Our target is a methyltransferase from the spikemoss Selaginella moellendorffii, or possibly one domain of it.

Target sequence: MAGLKFPASLNKLSDQDKAPLLEPRTVHKLLRVMGGKNNGKKLLSPNDSSVRPMMEVVRGAVFNMLQARGGYTGGLPPGKWLDLYSGTGSVGIEALSRGCLAAHFIEMDPWVISKVLKPNLDATNYTEQSVVHMLKVETYLEKQATNPKAEVFDYISVTPPYEAVHYPTLMEQLSTSPLVGDYTYVIVEYPLKSKDEMPEACGPLAKIVDRRYGRTHLAVYGPNP

The site joins two surfaces: the target's N-terminal loops and helices, rich in leucine and proline, and a strand around V132 with its neighboring helices. Facing it is a 63-residue minibinder, with two helices and a connecting loop.

Starting binder: MKPKSERDAQQMFVMTAAKLRFLESGADTRNMSFEDDDLKELTPEQYKEYLKRNLEKLKKILE

The predicted pose of the binder on its target:
């Protein structure tokens, strides 16, 4: 666009890579928290396809499975959730609603953070239990790999945009990450075309679920029996 | 700050500019973490100035 003071070579980047600088978008309230303290609370979501939140039925199924494996009635065991590619924050917010003590949200798009994610955290009163990291997931994982103070997460959700991620590379980063411990659950949403690329393990964790939900596939990596 | 490629420099520029715009917009920064932890001792004004200097360096690399 005329009048921008950015280097012309930025035009070589895809729209996805330029997204943090693109024009403002609009929002609507199509999502809701499916269980826990905030059951039924509506969440903001962008009107366009730039953010693809996990479907409510899939999110409900994931959290019900995690609660059953944790042995707690009425909620998740207390723990720390890492929401990679967090977008609206629906997954991390669901975790907090169901009993997680803290959540970290990795989101690179400042518009999504300011107009969607942070407002959703405020509306659910989870701002104080949350940390929002404004950077790419791959960069976050790389930096944590050399961080001597890195702490294990109890749960990690991985919901990247279609076409944005090479799953073997991402899963290798997770497999060697200090953020993944022996008792971590890693939940990965992936497209059908990546099914044969999904590993049978993630670091110390085994693939305990691999299931189709419509156009979306879900792999869960968890503690070995 | 040394980009590994022209594409890396382009992506670093976009993210640095986005951080600066976010901070200049007056957006809520409570409970946020930015990628460079060695800069946590800077005031918000000092951090903005650091980002501006980095943008100029990246701009020259991308000329």

Every structure and outcome here is a computed prediction, untested by experiment. All mutations are in the binder, and each candidate is built from, and compared with, the best design so far.

## Candidate 1

Following F13→R/E35→K, predicted binding drops sharply. The binder's F13 had rested on the target's F6, P7 and L10, and its E35 against target L135 and K143. Arginine brings charge to a greasy patch, and lysine could repel K143. Either might hurt, but there is no reliable pose to inspect.

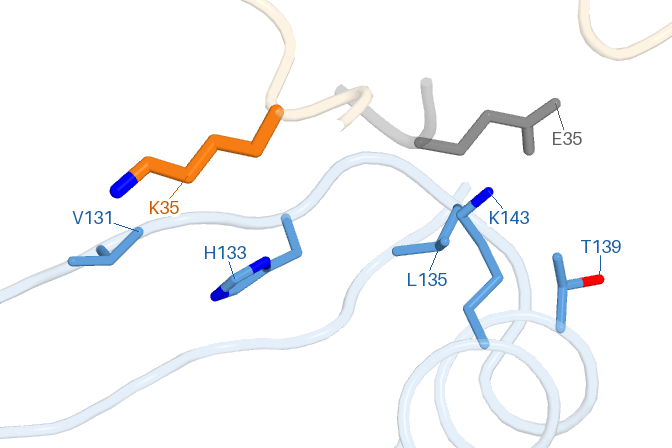
E35→K, overlaid on the earlier pose near target L135 and K143, with the old side chain gray, the new one orange and target residues blue. Only one of the repeated predictions is pictured each time, with dashes for its possible hydrogen bonds; the text goes by what most predictions agree on, which may be fewer bonds.

## Candidate 2

V14→L/R21→K gives about the same modelled binding as the best design so far. Leucine keeps target L10 and L21, trading P20 for L13 and D17. Lysine gives up arginine's hydrogen bond to the backbone of target L21, but forms a salt bridge with target E23. These exchanges may cancel, and we keep neither.

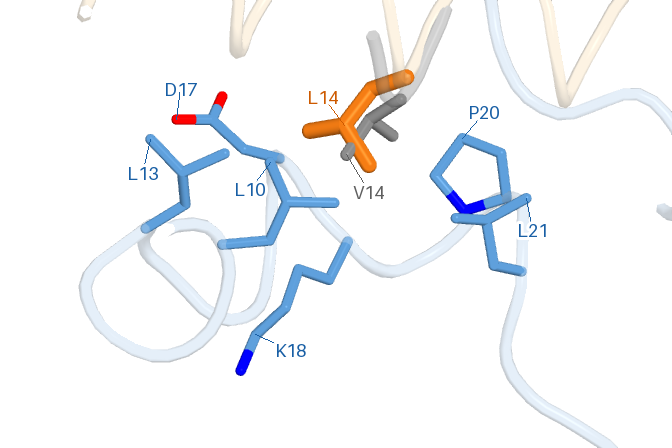
V14→L among target L10, L13, D17, P20 and L21.

## Candidate 3

For K19→A, the binding outlook is likely neutral. Lysine lay against the target's M134, which alanine hardly reaches, while the binder's M15 picks up target L135 and K136. The long side chain seems dispensable, but removing it brings no gain, so K19 stays.

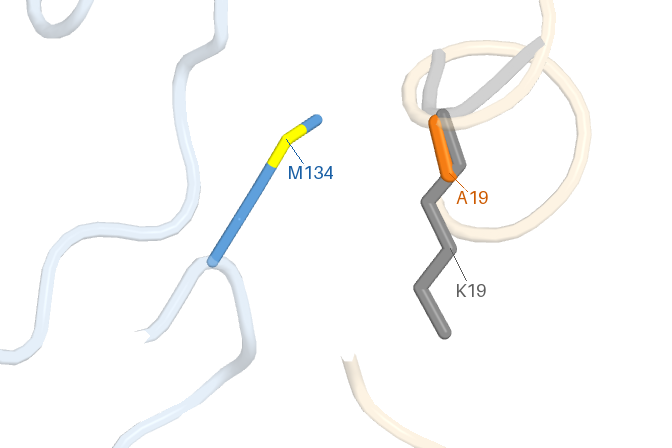
K19→A beside target M134.

## Candidate 4

With N31→P/F34→E, predicted binding deteriorates badly, and the model cannot place the binder with confidence. Binder N31 had paired backbone to backbone with target V132, and binder F34 had covered target M134. Proline restricts the backbone and lacks an amide hydrogen, while glutamate is a poor partner for methionine. Either could unsettle this loop.

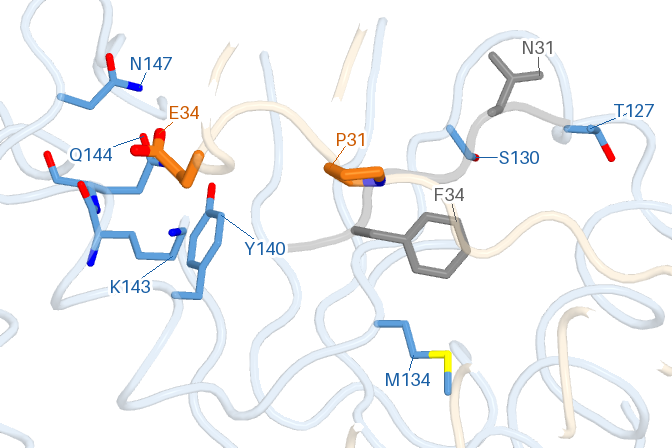
N31→P and F34→E, overlaid on the earlier pose near target T127, S130, M134 and K143.

## Candidate 5

We check A17→P/E35→N/L62→F computationally, and it looks like a downgrade. No dependable pose emerges. Binder A17 only grazed the target, but it sits within the first helix, which proline could kink. The other mutations alter the residues facing target K143 and P7, so we cannot single out a cause.

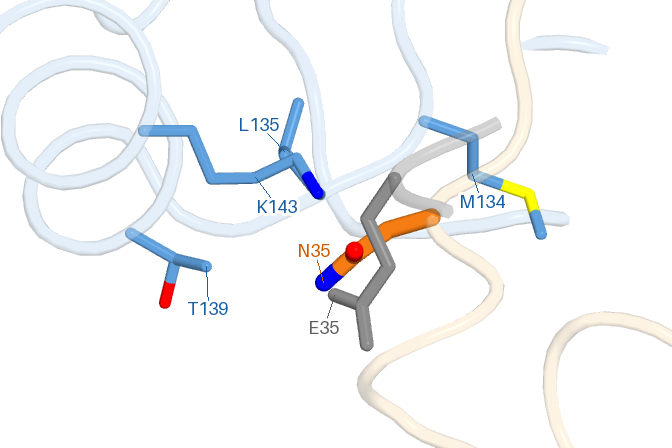
E35→N near target M134, L135, T139 and K143.

## Candidate 6

Predicted engagement wanes with R21→I/L62→R, and the pose is uncertain. The binder's R21 had donated a hydrogen bond to the backbone of target L21, which an isoleucine side chain cannot do. Its L62 had leaned on target P7, a nonpolar ring that probably suits leucine better than arginine.

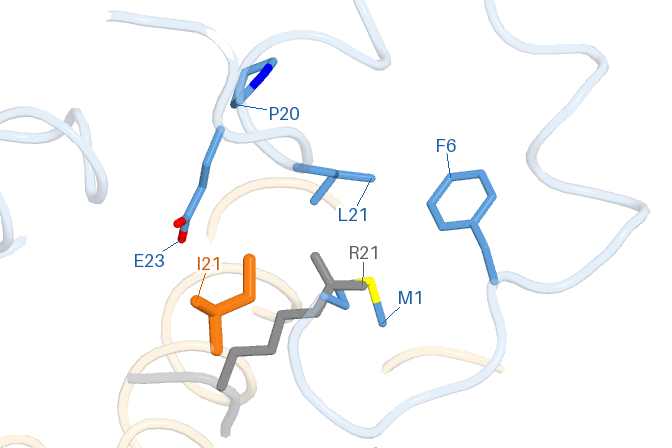
R21→I near target M1, P20, L21 and E23.

## Candidate 7

Following E6→N/F13→I/D28→G, predicted binding is reduced, with no trustworthy pose. The mutations remove the acids that paired with target K12 and K118, and shrink the side chain covering target F6, P7 and L10. Isoleucine is hydrophobic but may not fill in for a broad ring, though its effect is not isolated.

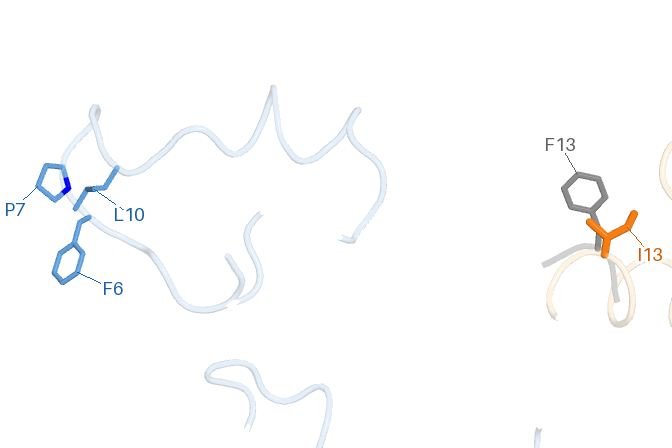
F13→I facing target F6, P7 and L10.

## Candidate 8

Q11→I/L39→G produces much tighter modelled binding. Glutamine only brushed the target, whereas isoleucine settles against target D17, presumably along its carbon atoms. Binder position 39 has no lasting contact before or after, though glycine might let the loop relax. Binder N31 gains a hydrogen bond to target K118, while binder D28 loses its salt bridge there but also escapes the like charge of target D122. We cannot divide the credit, and both mutations go forward.

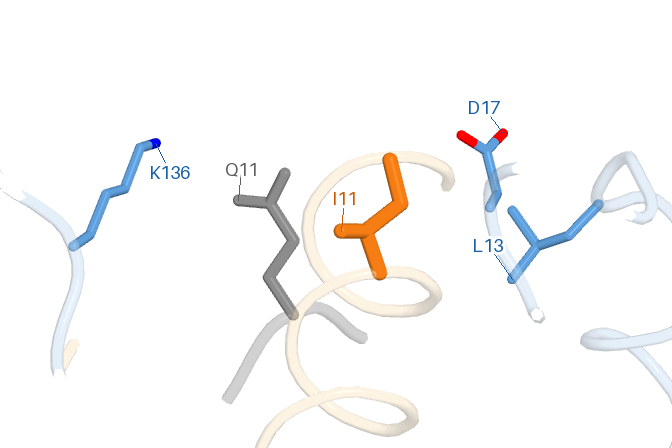
Q11→I near target L13, D17 and K136.

## Candidate 9

The binding outlook for M15→L/A17→E/D28→T is likely negative. Leucine keeps target M108 but exchanges P20 for K136. Glutamate presses against the target's nonpolar L21, and threonine preserves the backbone hydrogen bond to target K118. The salt bridge from binder E6 to target K12 also disappears. Lost packing and an awkwardly placed charge are plausible costs.

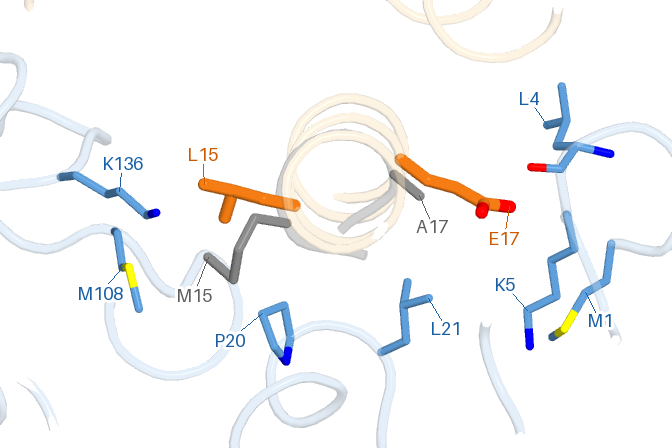
M15→L and A17→E near target P20, L21, M108 and K136.

## Candidate 10

With F34→P/E35→Q/D37→L, predicted binding falls far below the best design so far, and no convincing pose remains. By now these residues only skim target M134, K143 and Q144, so direct contacts explain little. Perhaps proline distorts the loop, or removing two acids weakens its attraction to K143.

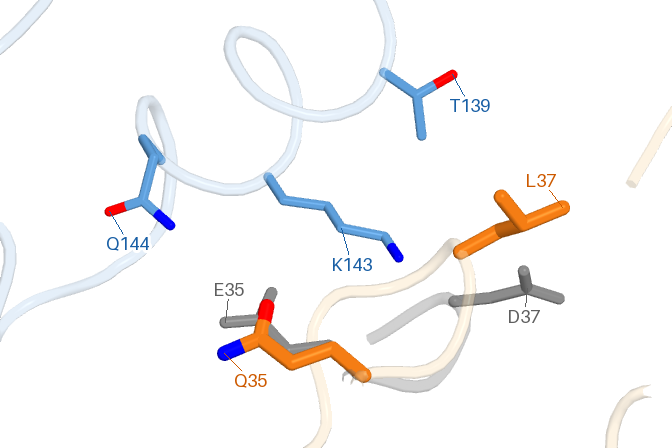
E35→Q and D37→L, overlaid on the earlier pose near target T139, K143 and Q144.

## Candidate 11

In the model, D28→E/D37→K/L62→P looks like a downgrade. Glutamate retains the backbone bond to target K118, and lysine, like the aspartate before it, scarcely meets target K143. Proline loses leucine's contact with target P7 and may fray the second helix. Binder I11 and F13 also lose contacts, suggesting that the first helix sits less well.

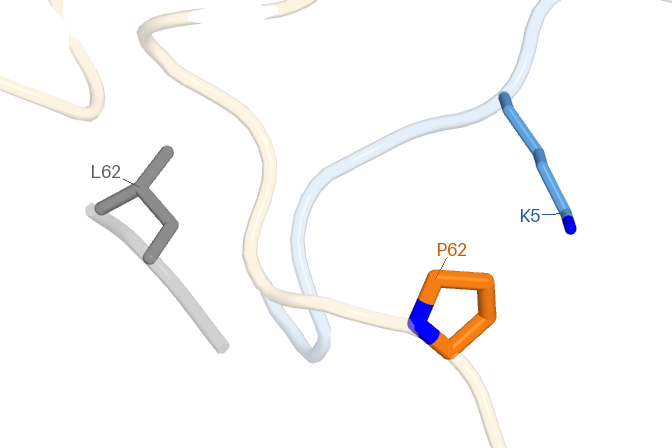
L62→P near target K5, with the old binder laid onto the new pose.

## Candidate 12

Predicted engagement strengthens with E35→T. Glutamate had come to make only glancing contact with target K143 and Q144. Threonine forms hydrogen bonds to K143 through both its backbone and its side chain. As a lone mutation it earns the credit, probably because its short hydroxyl side chain fits this spot. We carry it forward.

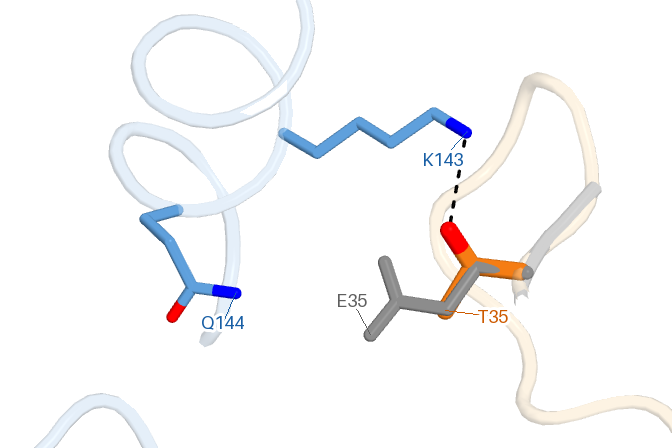
E35→T beside target K143 and Q144.

## Candidate 13

Following F13→P/A17→V/D28→G, predicted binding weakens. Proline keeps only P7 of the three target residues that phenylalanine covered, and binder Q10 loses its hold on target S9 and L10. Valine makes no stable contact, while glycine still supplies the backbone bond to target K118. Losing the ring and putting proline in a helix is the likeliest explanation.

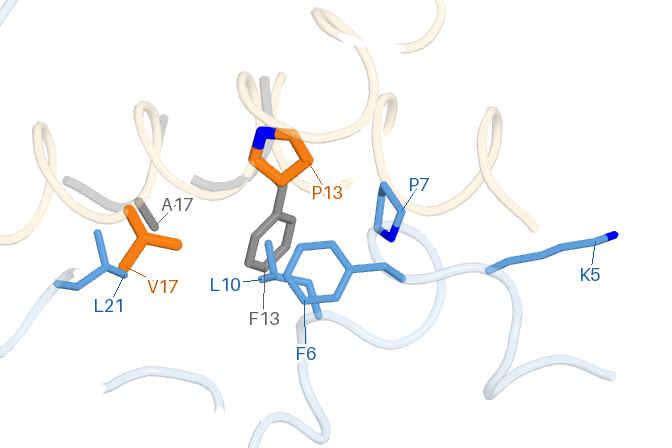
F13→P and A17→V near target F6, P7, L10 and L21.

## Candidate 14

L23→M/A27→I/K59→Q produces tighter computed binding than the best design so far. Alanine had no regular partner, but isoleucine reaches target S114 and K118, whose long stem offers a nonpolar surface. Methionine just reaches target M134, and glutamine, like the lysine it replaces, grazes target K5 and P7. The new packing at binder position 27 is the most visible gain, though it is not tested alone. All three go forward.

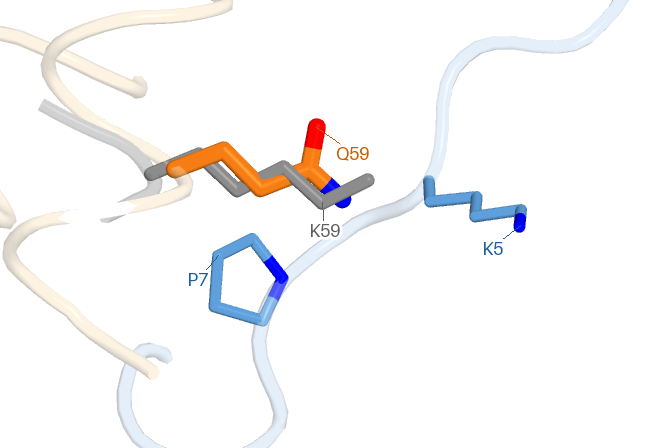
K59→Q near target K5 and P7.

## Candidate 15

For I11→R/A17→G, the binding outlook is likely neutral. Arginine preserves the packing against target D17 and adds a salt bridge, while glycine loses alanine's faint contacts with target L4 and L21. The exposed bridge may be worth little, or glycine's cost to the helix may offset it. We keep neither.

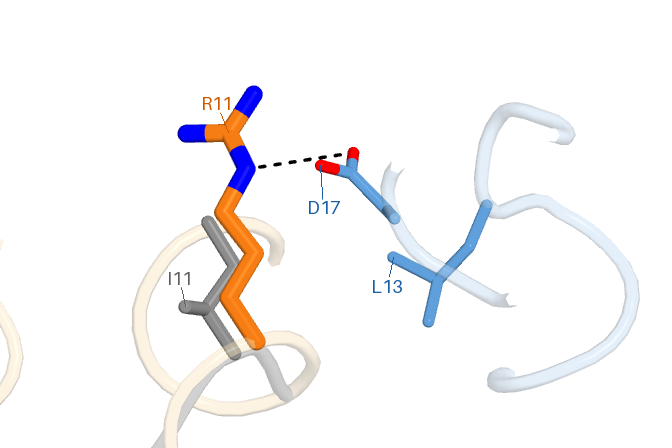
I11→R beside target L13 and D17.

## The resulting design

The best overall is candidate 14, carrying Q11→I/L23→M/A27→I/E35→T/L39→G/K59→Q. It is predicted to bind far better than the starting design, with a confidently modelled interface.

Final binder: MKPKSERDAQIMFVMTAAKLRFMESGIDTRNMSFTDDDGKELTPEQYKEYLKRNLEKLQKILE

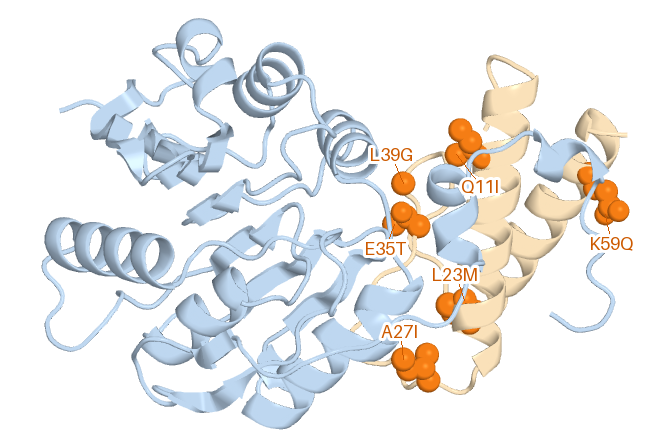
The final complex, with the target pale blue, the binder pale orange and the side chains that differ from the start as orange spheres.

So what does this target want? Along the binder's first helix, the predictions favor a hydrophobic face: an aromatic F13 over target F6, P7 and L10, a branched V14 against target L10, P20 and L21, and F22 on target P110, I113 and M134. Polar residues border that face, with binder R7 pairing with target D17, Q10 bonding to target S9, and R21 reaching the backbone of target P20 and L21. At binder position 11, isoleucine and arginine both pack against target D17.

In the loop, the predictions favor keeping the backbone bonds from binder N31 and S33 to target V132, with a nonpolar M32 against target I113. They also favor isoleucine at binder position 27 beside target K118, and a short hydrogen-bonding threonine at 35 beside target K143. On the second helix, leucine at 62 covers target P7.

The things to avoid are less certain, because they come from combined mutations. Every candidate that replaces binder F13 or L62, or introduces proline, is predicted to bind worse. Nor do extra salt bridges guarantee a gain: the predictions favor close packing, well-placed hydrogen bonds and an undistorted backbone.